Designing a minibinder for an Acetobacteraceae antibiotic biosynthesis monooxygenase

The target, possibly a single domain of this enzyme: MTAHSASANAPYRIFAEFETSEESFGPFLDLCRYDARESRQEEPGCLDFTVLVPEGERNVIVLFEVYRDKAAFEAHRNTPHFVKFARGGADMNVITRTVRPLLGPEAATH

The starting binder: MSLLELLKEYASRAQLEMLESMLQRVLEMAKEAGPDDPAAQKKVETARESFLEILEAFVRQARRRLERERRRRQ

Computed backbone of the complex, before any changes:
Amino acid sequence: MTAHSASANAPYRIFAEFETSEESFGPFLDLCRYDARESRQEEPGCLDFTVLVPEGERNVIVLFEVYRDKAAFEAHRNTPHFVKFARGGADMNVITRTVRPLLGPEAATH
Amino acid sequence: MSLLELLKEYASRAQLEMLESMLQRVLEMAKEAGPDDPAAQKKVETARESFLEILEAFVRQARRRLERERRRRQ
């Protein structure tokens, strides 16, 4: 099996940031933790999924996600746990500030 | 107000980009799935259902934002 050479391709990383109310912070944090746990357990293409909060800012949650490749990220968006996460966040009126793919600096072109 | 106008005005840019990406993926999967490949056809249906569920939730959120804005103006 030569999957090691194919897996040397740079992972596809996501920085996502969400704003909550004081009331929805706890429930949305739980939903983020659910999404993180299910992604790590159920998606072979999910390499890491970390739930964070920014220092010095209230009612904001940051997700840092690492996928084997872009296709793995697209597959993540078709999972039942992602659908529950996205629907739940919208139902709680959570504001999606950004969902930003990130690349290594070697991918930068001018 | 049309559905498209509602989303453009009251959904975030990130939500609109997510919906566009998901729809594009559904269309690509549907194009690639052969009529003799039931597993692929099932995956297309699941992806379409996921897209619709998220779209409906984003529409509901957008409508609540519109309603809240109208009440503030009264």
């Amino acid at each position: 099996m030569t999957a090691h050479s194919a897996s040397a391709n740079a992972p596809y990383r996501i920085f996502a940031e969400f704003e909550t109310s004081e009331e929805s912070f706890g429930p949305f944090l739980d939903l983020c933790r659910y999404d993180a746990r299910e992604s790590r357990q159920e998606e072979p293409g999910c390499l890491d999924f970390t739930v964070l909060v920014p220092e010095g800012e209230r009612n904001v949650i940051v997700l840092f996600e690492v996928y084997r490749d872009k296709a793995a990220f697209e597959a993540h968006r078709n999972t039942p746990h992602f659908v529950k996460f996205a629907r739940g966040g919208a139902d709680m009126n959570v504001i999606t500030r950004t969902v930003r793919p990130l690349l290594g600096p070697e991918a930068a072109t001018h | 107000m049309s559905l498209l106008e509602l989303l453009k005005e009251y959904a975030s840019r990130a939500q609109l980009e997510m919906l566009e990406s998901m729809l594009q993926r559904v269309l690509e999967m549907a194009k690639e799935a052969g009529p003799d490949d039931p597993a692929a056809q099932k995956k297309v249906e699941t992806a379409r259902e996921s897209f619709l569920e998220i779209l409906e939730a984003f529409v509901r959120q957008a409508r609540r934002r519109l309603e809240r804005e109208r009440r503030r103006r009264q």

All structures and outcomes here come from computational prediction, and real binding may differ.

Round 1. As a result of Gln61→Asn, predicted affinity decreases. Gln61, in the binder's third helix, touches target Ala90 and Asn93 and hydrogen bonds to the backbone of Val94. The shorter Asn bonds to Asn93 and the Ala90 backbone instead. Farther away, binder Ser12 loses its hydrogen bond to the target's Thr96 backbone, and binder Ala14 leaves target Thr98. The starting design remains the incumbent.

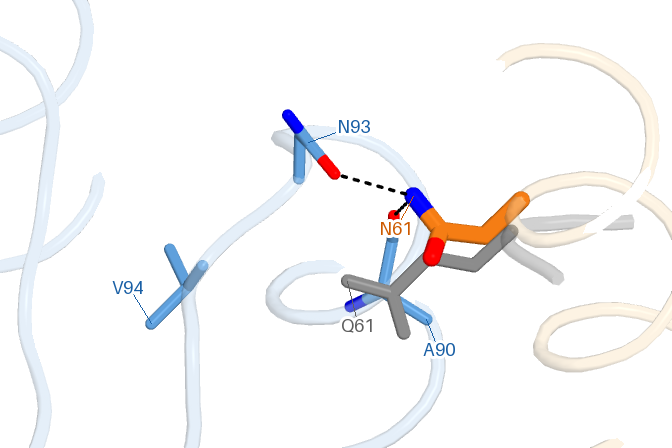
Gln61→Asn beside target Ala90, Asn93 and Val94, with the old side chain gray, the new one orange and target residues blue. In every panel, a dashed line is a polar contact in that particular model; only those that persist from model to model count as bonds in the text.

Round 2. The Met18→Phe variant looks like a worse binder than the incumbent in the prediction. Met18, in the second helix, rests against target Arg77 and Phe82. Phe keeps both and reaches Ala86, but binder Ser12 loses its bond and Ala14 trades target Thr96 and Thr98 for Val99. The rigid ring may shift the helix where flexible Met fits comfortably.

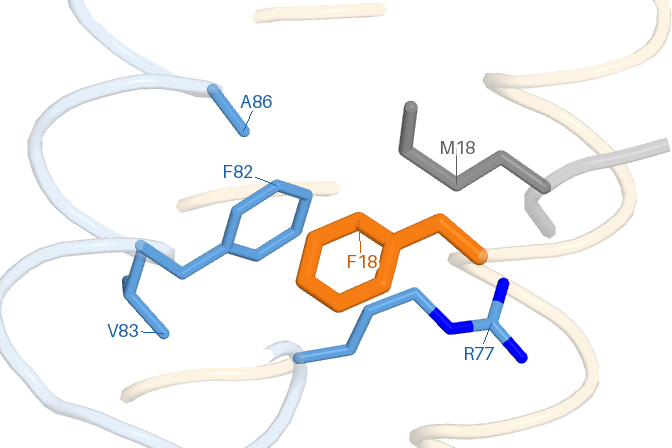
Met18→Phe with target Arg77, Phe82, Val83 and Ala86.

Round 3. Met29→Leu likely makes the binder looser than the incumbent. Met29, farther along the second helix, only brushes target Asn78, and Leu makes no lasting contact. The salt bridge from binder Arg25 to target Glu74 also disappears, though these differences may not be the whole explanation.

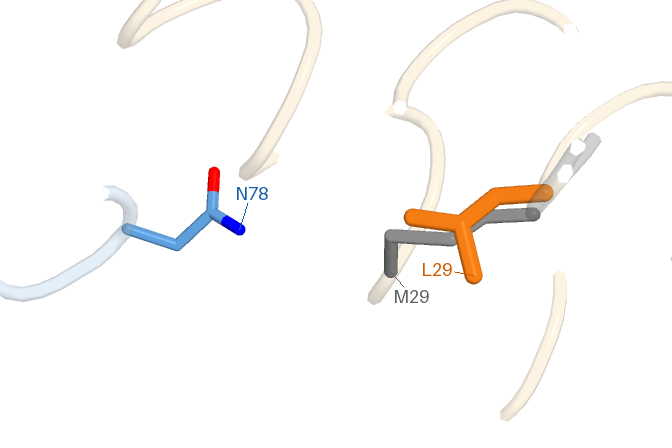
Met29→Leu near target Asn78.

Round 4. Next to the incumbent, the Met18→Leu + Arg25→His variant is predicted to bind about equally well. Leu18 retains target Arg77 and Phe82, while His25 gives up target Glu74 and settles against Asn78. A new salt bridge between binder Glu17 and target Arg77 may compensate. The Ser12 bond is lost again, so its loss need not always be costly. Neither change is kept.

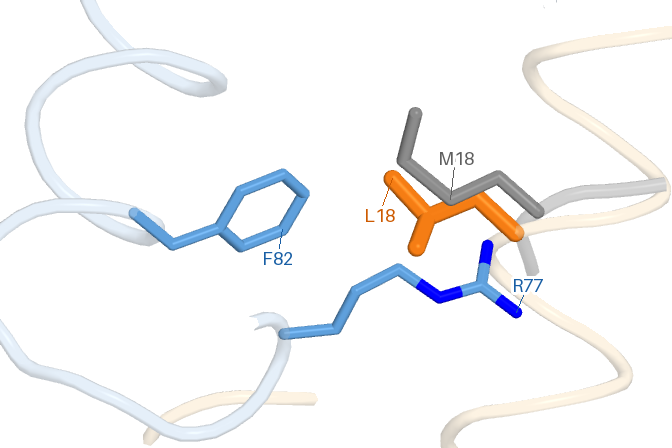
Met18→Leu with target Arg77 and Phe82.

Round 5. Arg64→His: a much worse binder, by prediction. From the third helix, Arg64 hydrogen bonds to target Asn93 and the Ala90 backbone, whereas His only grazes Asn93. Binder Ser12, Ala14 and Arg25 each lose a contact too. His probably lacks the reach to replace arginine's hydrogen bond donors.

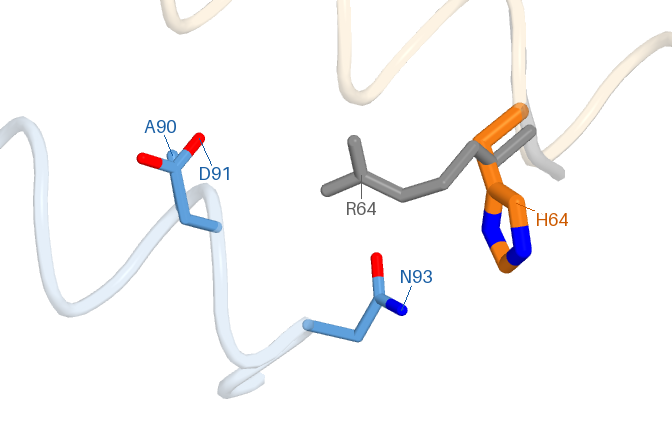
Arg64→His with target Ala90, Asp91 and Asn93.

Round 6. The way I read the prediction, Glu69→Ala is a non-event for binding. Neither side chain, near the end of the third helix, makes steady contact with the target, which fits the result. Binder Arg25 loses some packing against target Glu74 at no apparent cost. The incumbent stays.

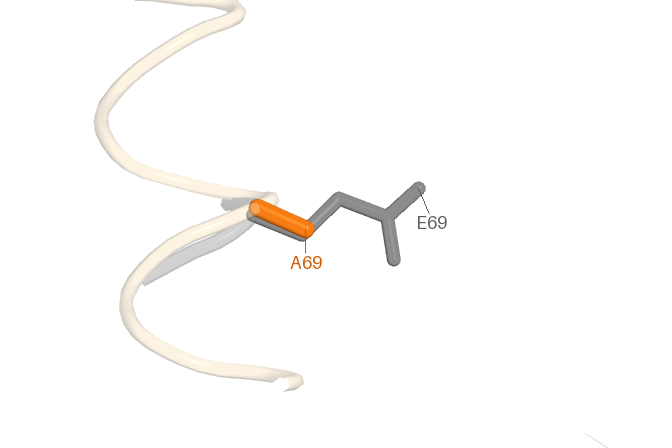
Glu69→Ala, with no target residue close enough to draw.

Round 7. With Arg64→Lys, expected affinity falls. Lys preserves the positive charge but loses the hydrogen bonds to target Ala90 and Asn93, and only skims Asp91. Binder Gln61 picks up a bond to Asn93, apparently not enough to compensate. Together with round 5, this suggests that the site favors arginine's long, branched hydrogen bonding group over charge alone.

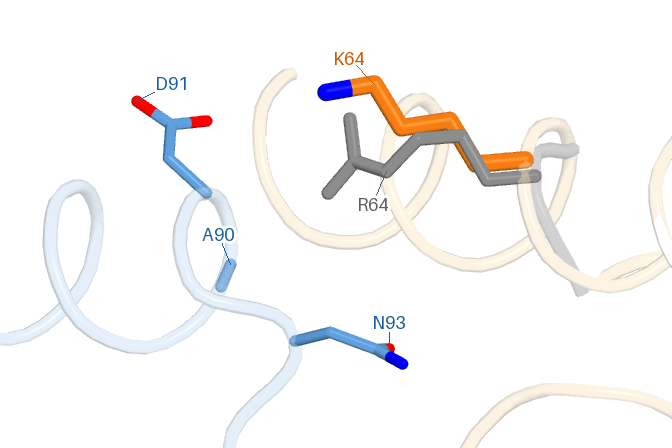
Arg64→Lys with target Ala90, Asp91 and Asn93.

Round 8. In the model, the Ala14→Ser variant looks like a far worse binder than the incumbent. Ala14, early in the second helix, nestles against Thr96 and Thr98 on a target strand. Ser keeps only Thr96, and binder Ser12 loses its bond. A methyl group probably suits this spot better than a hydroxyl, which must shed water to be buried and also favors helices less.

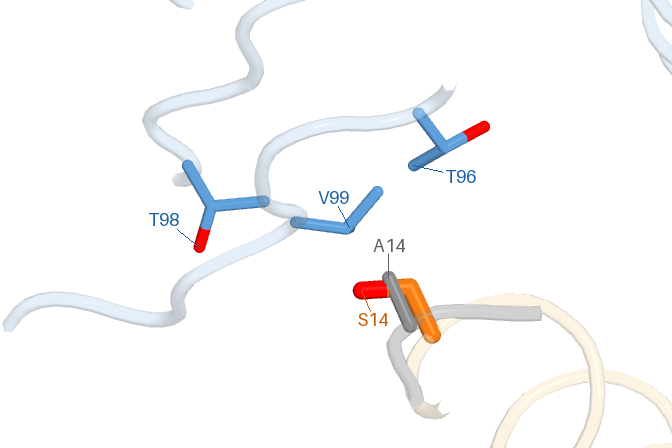
Ala14→Ser with target Thr96, Thr98 and Val99.

Round 9. Ala11→Leu + Gln15→Asp likely makes the binder much tighter than the incumbent. Position 11, in a loop, has no steady target contact before or after. In the second helix, Gln15 scarcely meets target Thr96, while Asp15 hydrogen bonds to it. Binder Met22 also gains contact with target Arg77, and Gln61 bonds to the target's Ala90 backbone. The short, hydrogen bond accepting Asp is a plausible contributor, but the two changes cannot be separated. Both enter the new incumbent.

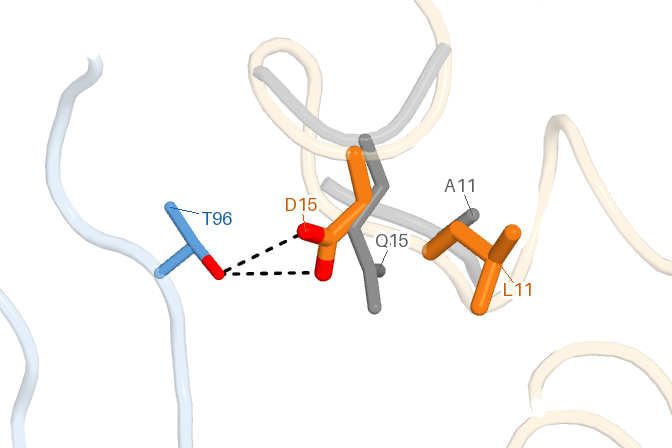
Ala11→Leu + Gln15→Asp with target Thr96.

Round 10. Next to the new incumbent, the Met18→Leu variant is predicted to bind worse. Leu still touches target Arg77 and Phe82, but the contacts just gained by binder Met22 and Gln61 vanish. Unbranched Met may seat the helix better than either Leu or Phe. Leu was tolerated in round 4, but there it had a partner change and a different background.

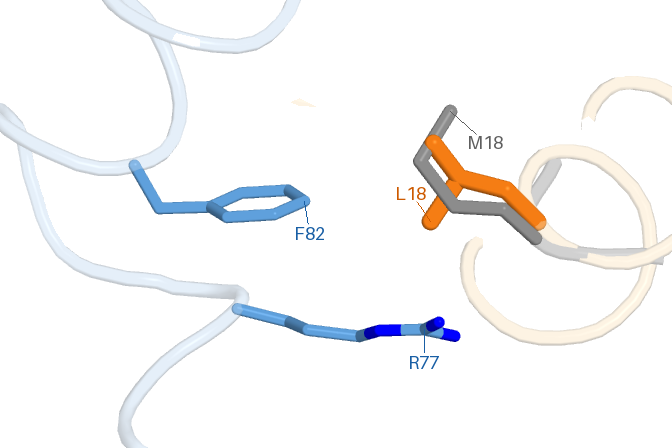
Met18→Leu with target Arg77 and Phe82.

Round 11. Glu53→Gly + Ile54→Lys: a far worse binder in the prediction. In the incumbent's third helix, Glu53 contacts target Val83 and Arg87, and Ile54 fills a nonpolar patch formed by target Phe82, Val83 and Ala86. The variant cannot be placed on the target reliably, so its contacts are unknown. Lys would bring charge into that patch and Gly could destabilize the helix; either might be responsible.

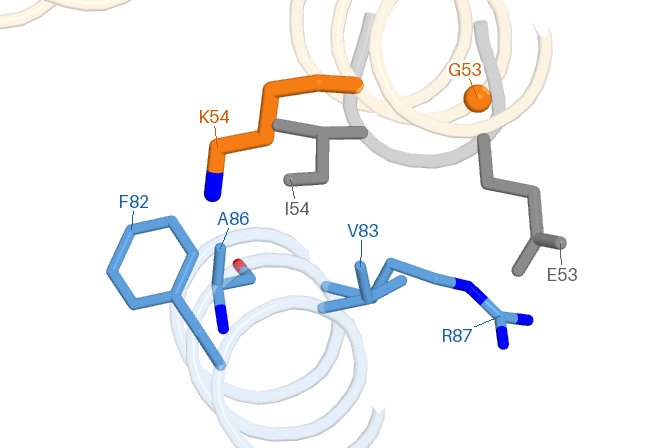
Glu53→Gly + Ile54→Lys overlaid on the earlier design's pose, with target Phe82, Val83, Ala86 and Arg87.

Round 12. As I see it, Ser50→Ala is a predicted gain for binding. Ser50, a helical turn before Ile54, lies only loosely against target Asn78 and Val83, while Ala makes firm contact with Asn78. Removing a hydroxyl that has no bonding partner on the target probably eases packing, and Ala may also steady the helix. The incumbent now carries Ala50 along with Leu11 and Asp15.

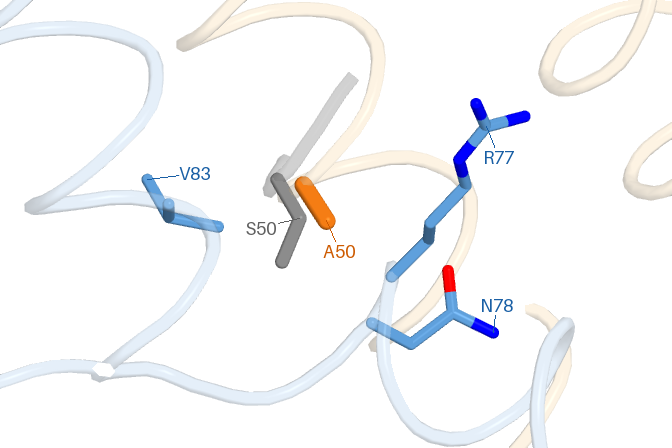
Ser50→Ala with target Arg77, Asn78 and Val83.

Round 13. After Arg25→Asn + Glu53→Asp, predicted affinity holds. Asn25 loses the salt bridge to target Glu74, only brushing it and Asn78. Asp53 no longer reaches target Val83, but its backbone keeps the hydrogen bond that Glu53 made to target Arg87. Both lost contacts appear dispensable in this combination, and the incumbent is retained.

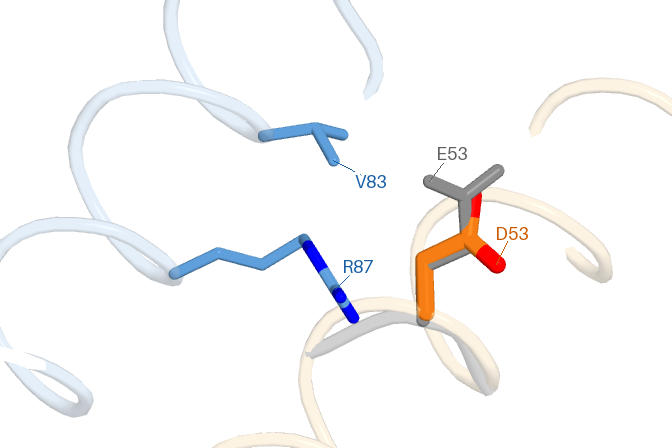
Glu53→Asp with target Val83 and Arg87.

Round 14. The Met22→Tyr + Ala47→Ser variant looks, as modelled, like a worse binder than the incumbent. Met22 lies against target Arg77, whereas Tyr bonds to that residue's backbone and touches Phe82. Position 47, in the third helix, only grazes target Asn78 either way. Binder Arg25, Gln61 and Arg64 gain contacts, but Ala50, Glu53 and Ile54 lose theirs with target Asn78, Val83 and Phe82, respectively. The bulky ring may crowd out better packing, though Ser47 could share the blame.

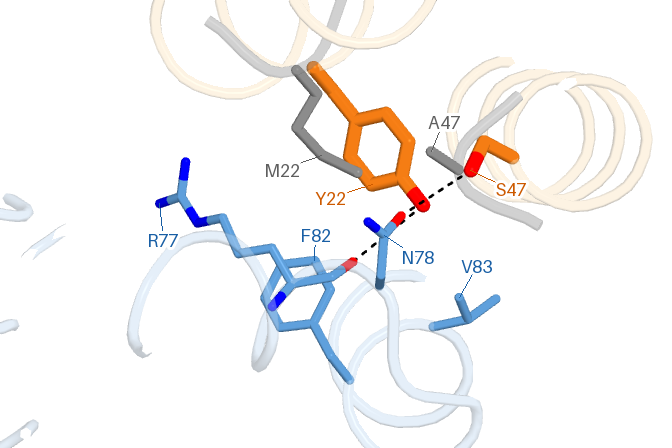
Met22→Tyr + Ala47→Ser with target Arg77, Asn78, Phe82 and Val83.

Round 15. Ile54→Lys + Arg65→Leu likely makes the binder far looser than the incumbent. The changes remove Ile54 from the target's nonpolar patch and Arg65, in the same helix, from its hydrogen bond with target Asn93. The model finds no dependable bound arrangement. Lys54 is common to this round and round 11, making charge in that patch the leading suspect, although it is never tested alone.

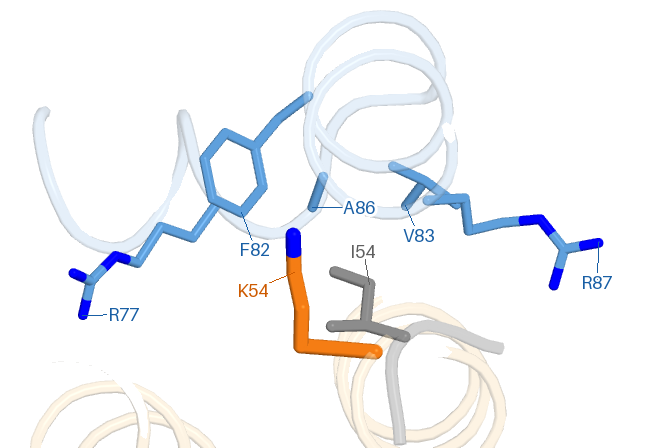
Ile54→Lys overlaid on the earlier design's pose, with target Arg77, Phe82, Val83, Ala86 and Arg87.

Round 16. Compared with the incumbent, the Arg25→Asn + Gln61→Asn variant is expected to bind about equally well. Asn25 touches target Glu74 without a salt bridge, and Asn61 touches target Ala90 without Gln's bond to its backbone. Asn61 was unfavorable in round 1, so its cost seems to depend on context; Gln61 then reached target Val94, a bond the incumbent already lacks. Neither change is kept.

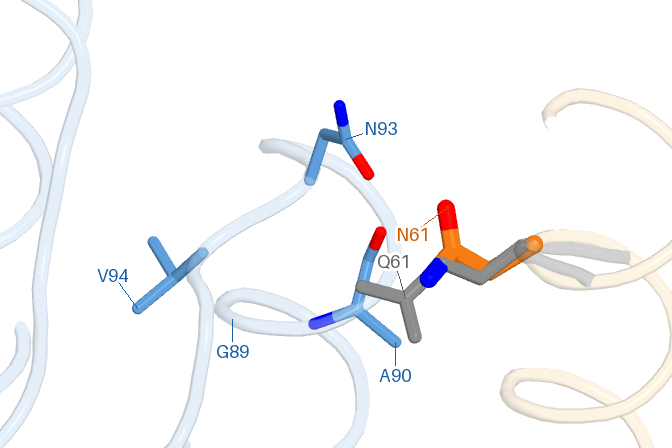
Gln61→Asn with target Gly89, Ala90, Asn93 and Val94.

Round 17. Ala14→Asp + Arg65→Gln: a worse predicted binder. Asp14 keeps target Thr98 but trades Thr96 for Val99, and Gln65 loses arginine's bond to target Asn93. Binder Arg64 takes over bonding to Asn93, while Gln61 loses its bond to the target's Ala90 backbone. The result agrees with round 8 in suggesting that position 14 disfavors polar groups, but Gln65 may contribute too.

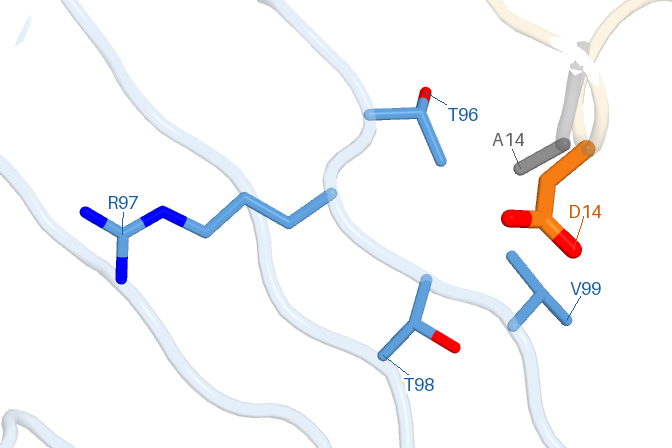
Ala14→Asp with target Thr96, Arg97, Thr98 and Val99.

The best design is the incumbent from round 12, carrying Ala11→Leu + Gln15→Asp + Ser50→Ala. It has a confidently modelled interface and is predicted to bind far better than the starting design.

Its sequence: MSLLELLKEYLSRADLEMLESMLQRVLEMAKEAGPDDPAAQKKVETAREAFLEILEAFVRQARRRLERERRRRQ

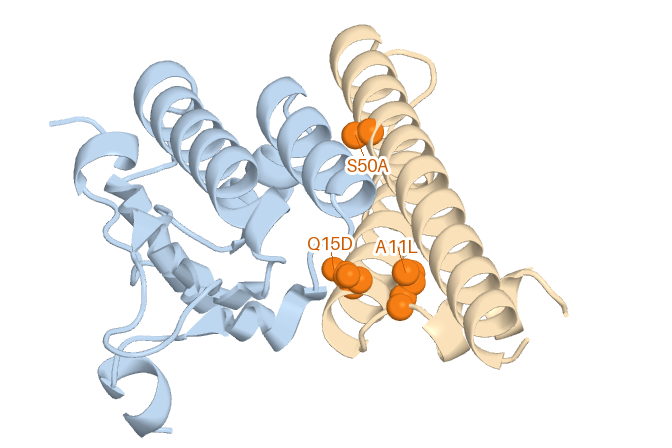
The final complex, with the target pale blue, the binder pale orange and side chains that differ from the start as orange spheres.

For this target, the predictions favor nonpolar packing in the middle of the interface and hydrogen bonds at its edges. Binder Ile54 covers target Phe82, Val83 and Ala86, with binder Phe58 alongside at Ala86 and Ala90. Flexible Met18 and Met22 lie against target Arg77, with Met18 also reaching Phe82. Small, nonpolar Ala is favored at binder position 14, against target Thr96 and Thr98, and at position 50, against target Asn78.

Among polar contacts, the predictions favor Asp15 bonding to target Thr96, introduced together with Leu11, and Arg64 reaching the target's Ala90 backbone. Binder Gln61 and Arg65 add bonds to target Ala90 and Asn93, with less clear evidence that they are needed. Binder Glu56 and Arg60 form salt bridges to target Arg87 and Asp91, but neither is tested, and the bridge from Arg25 to target Glu74 appears optional.

The predictions argue against Ser at binder positions 14 and 50, Phe or Leu at 18, Leu at 29, and His or Lys at 64. On the evidence of paired changes only, they also discourage Asp at 14, Tyr at 22 and, most strongly, Lys at 54.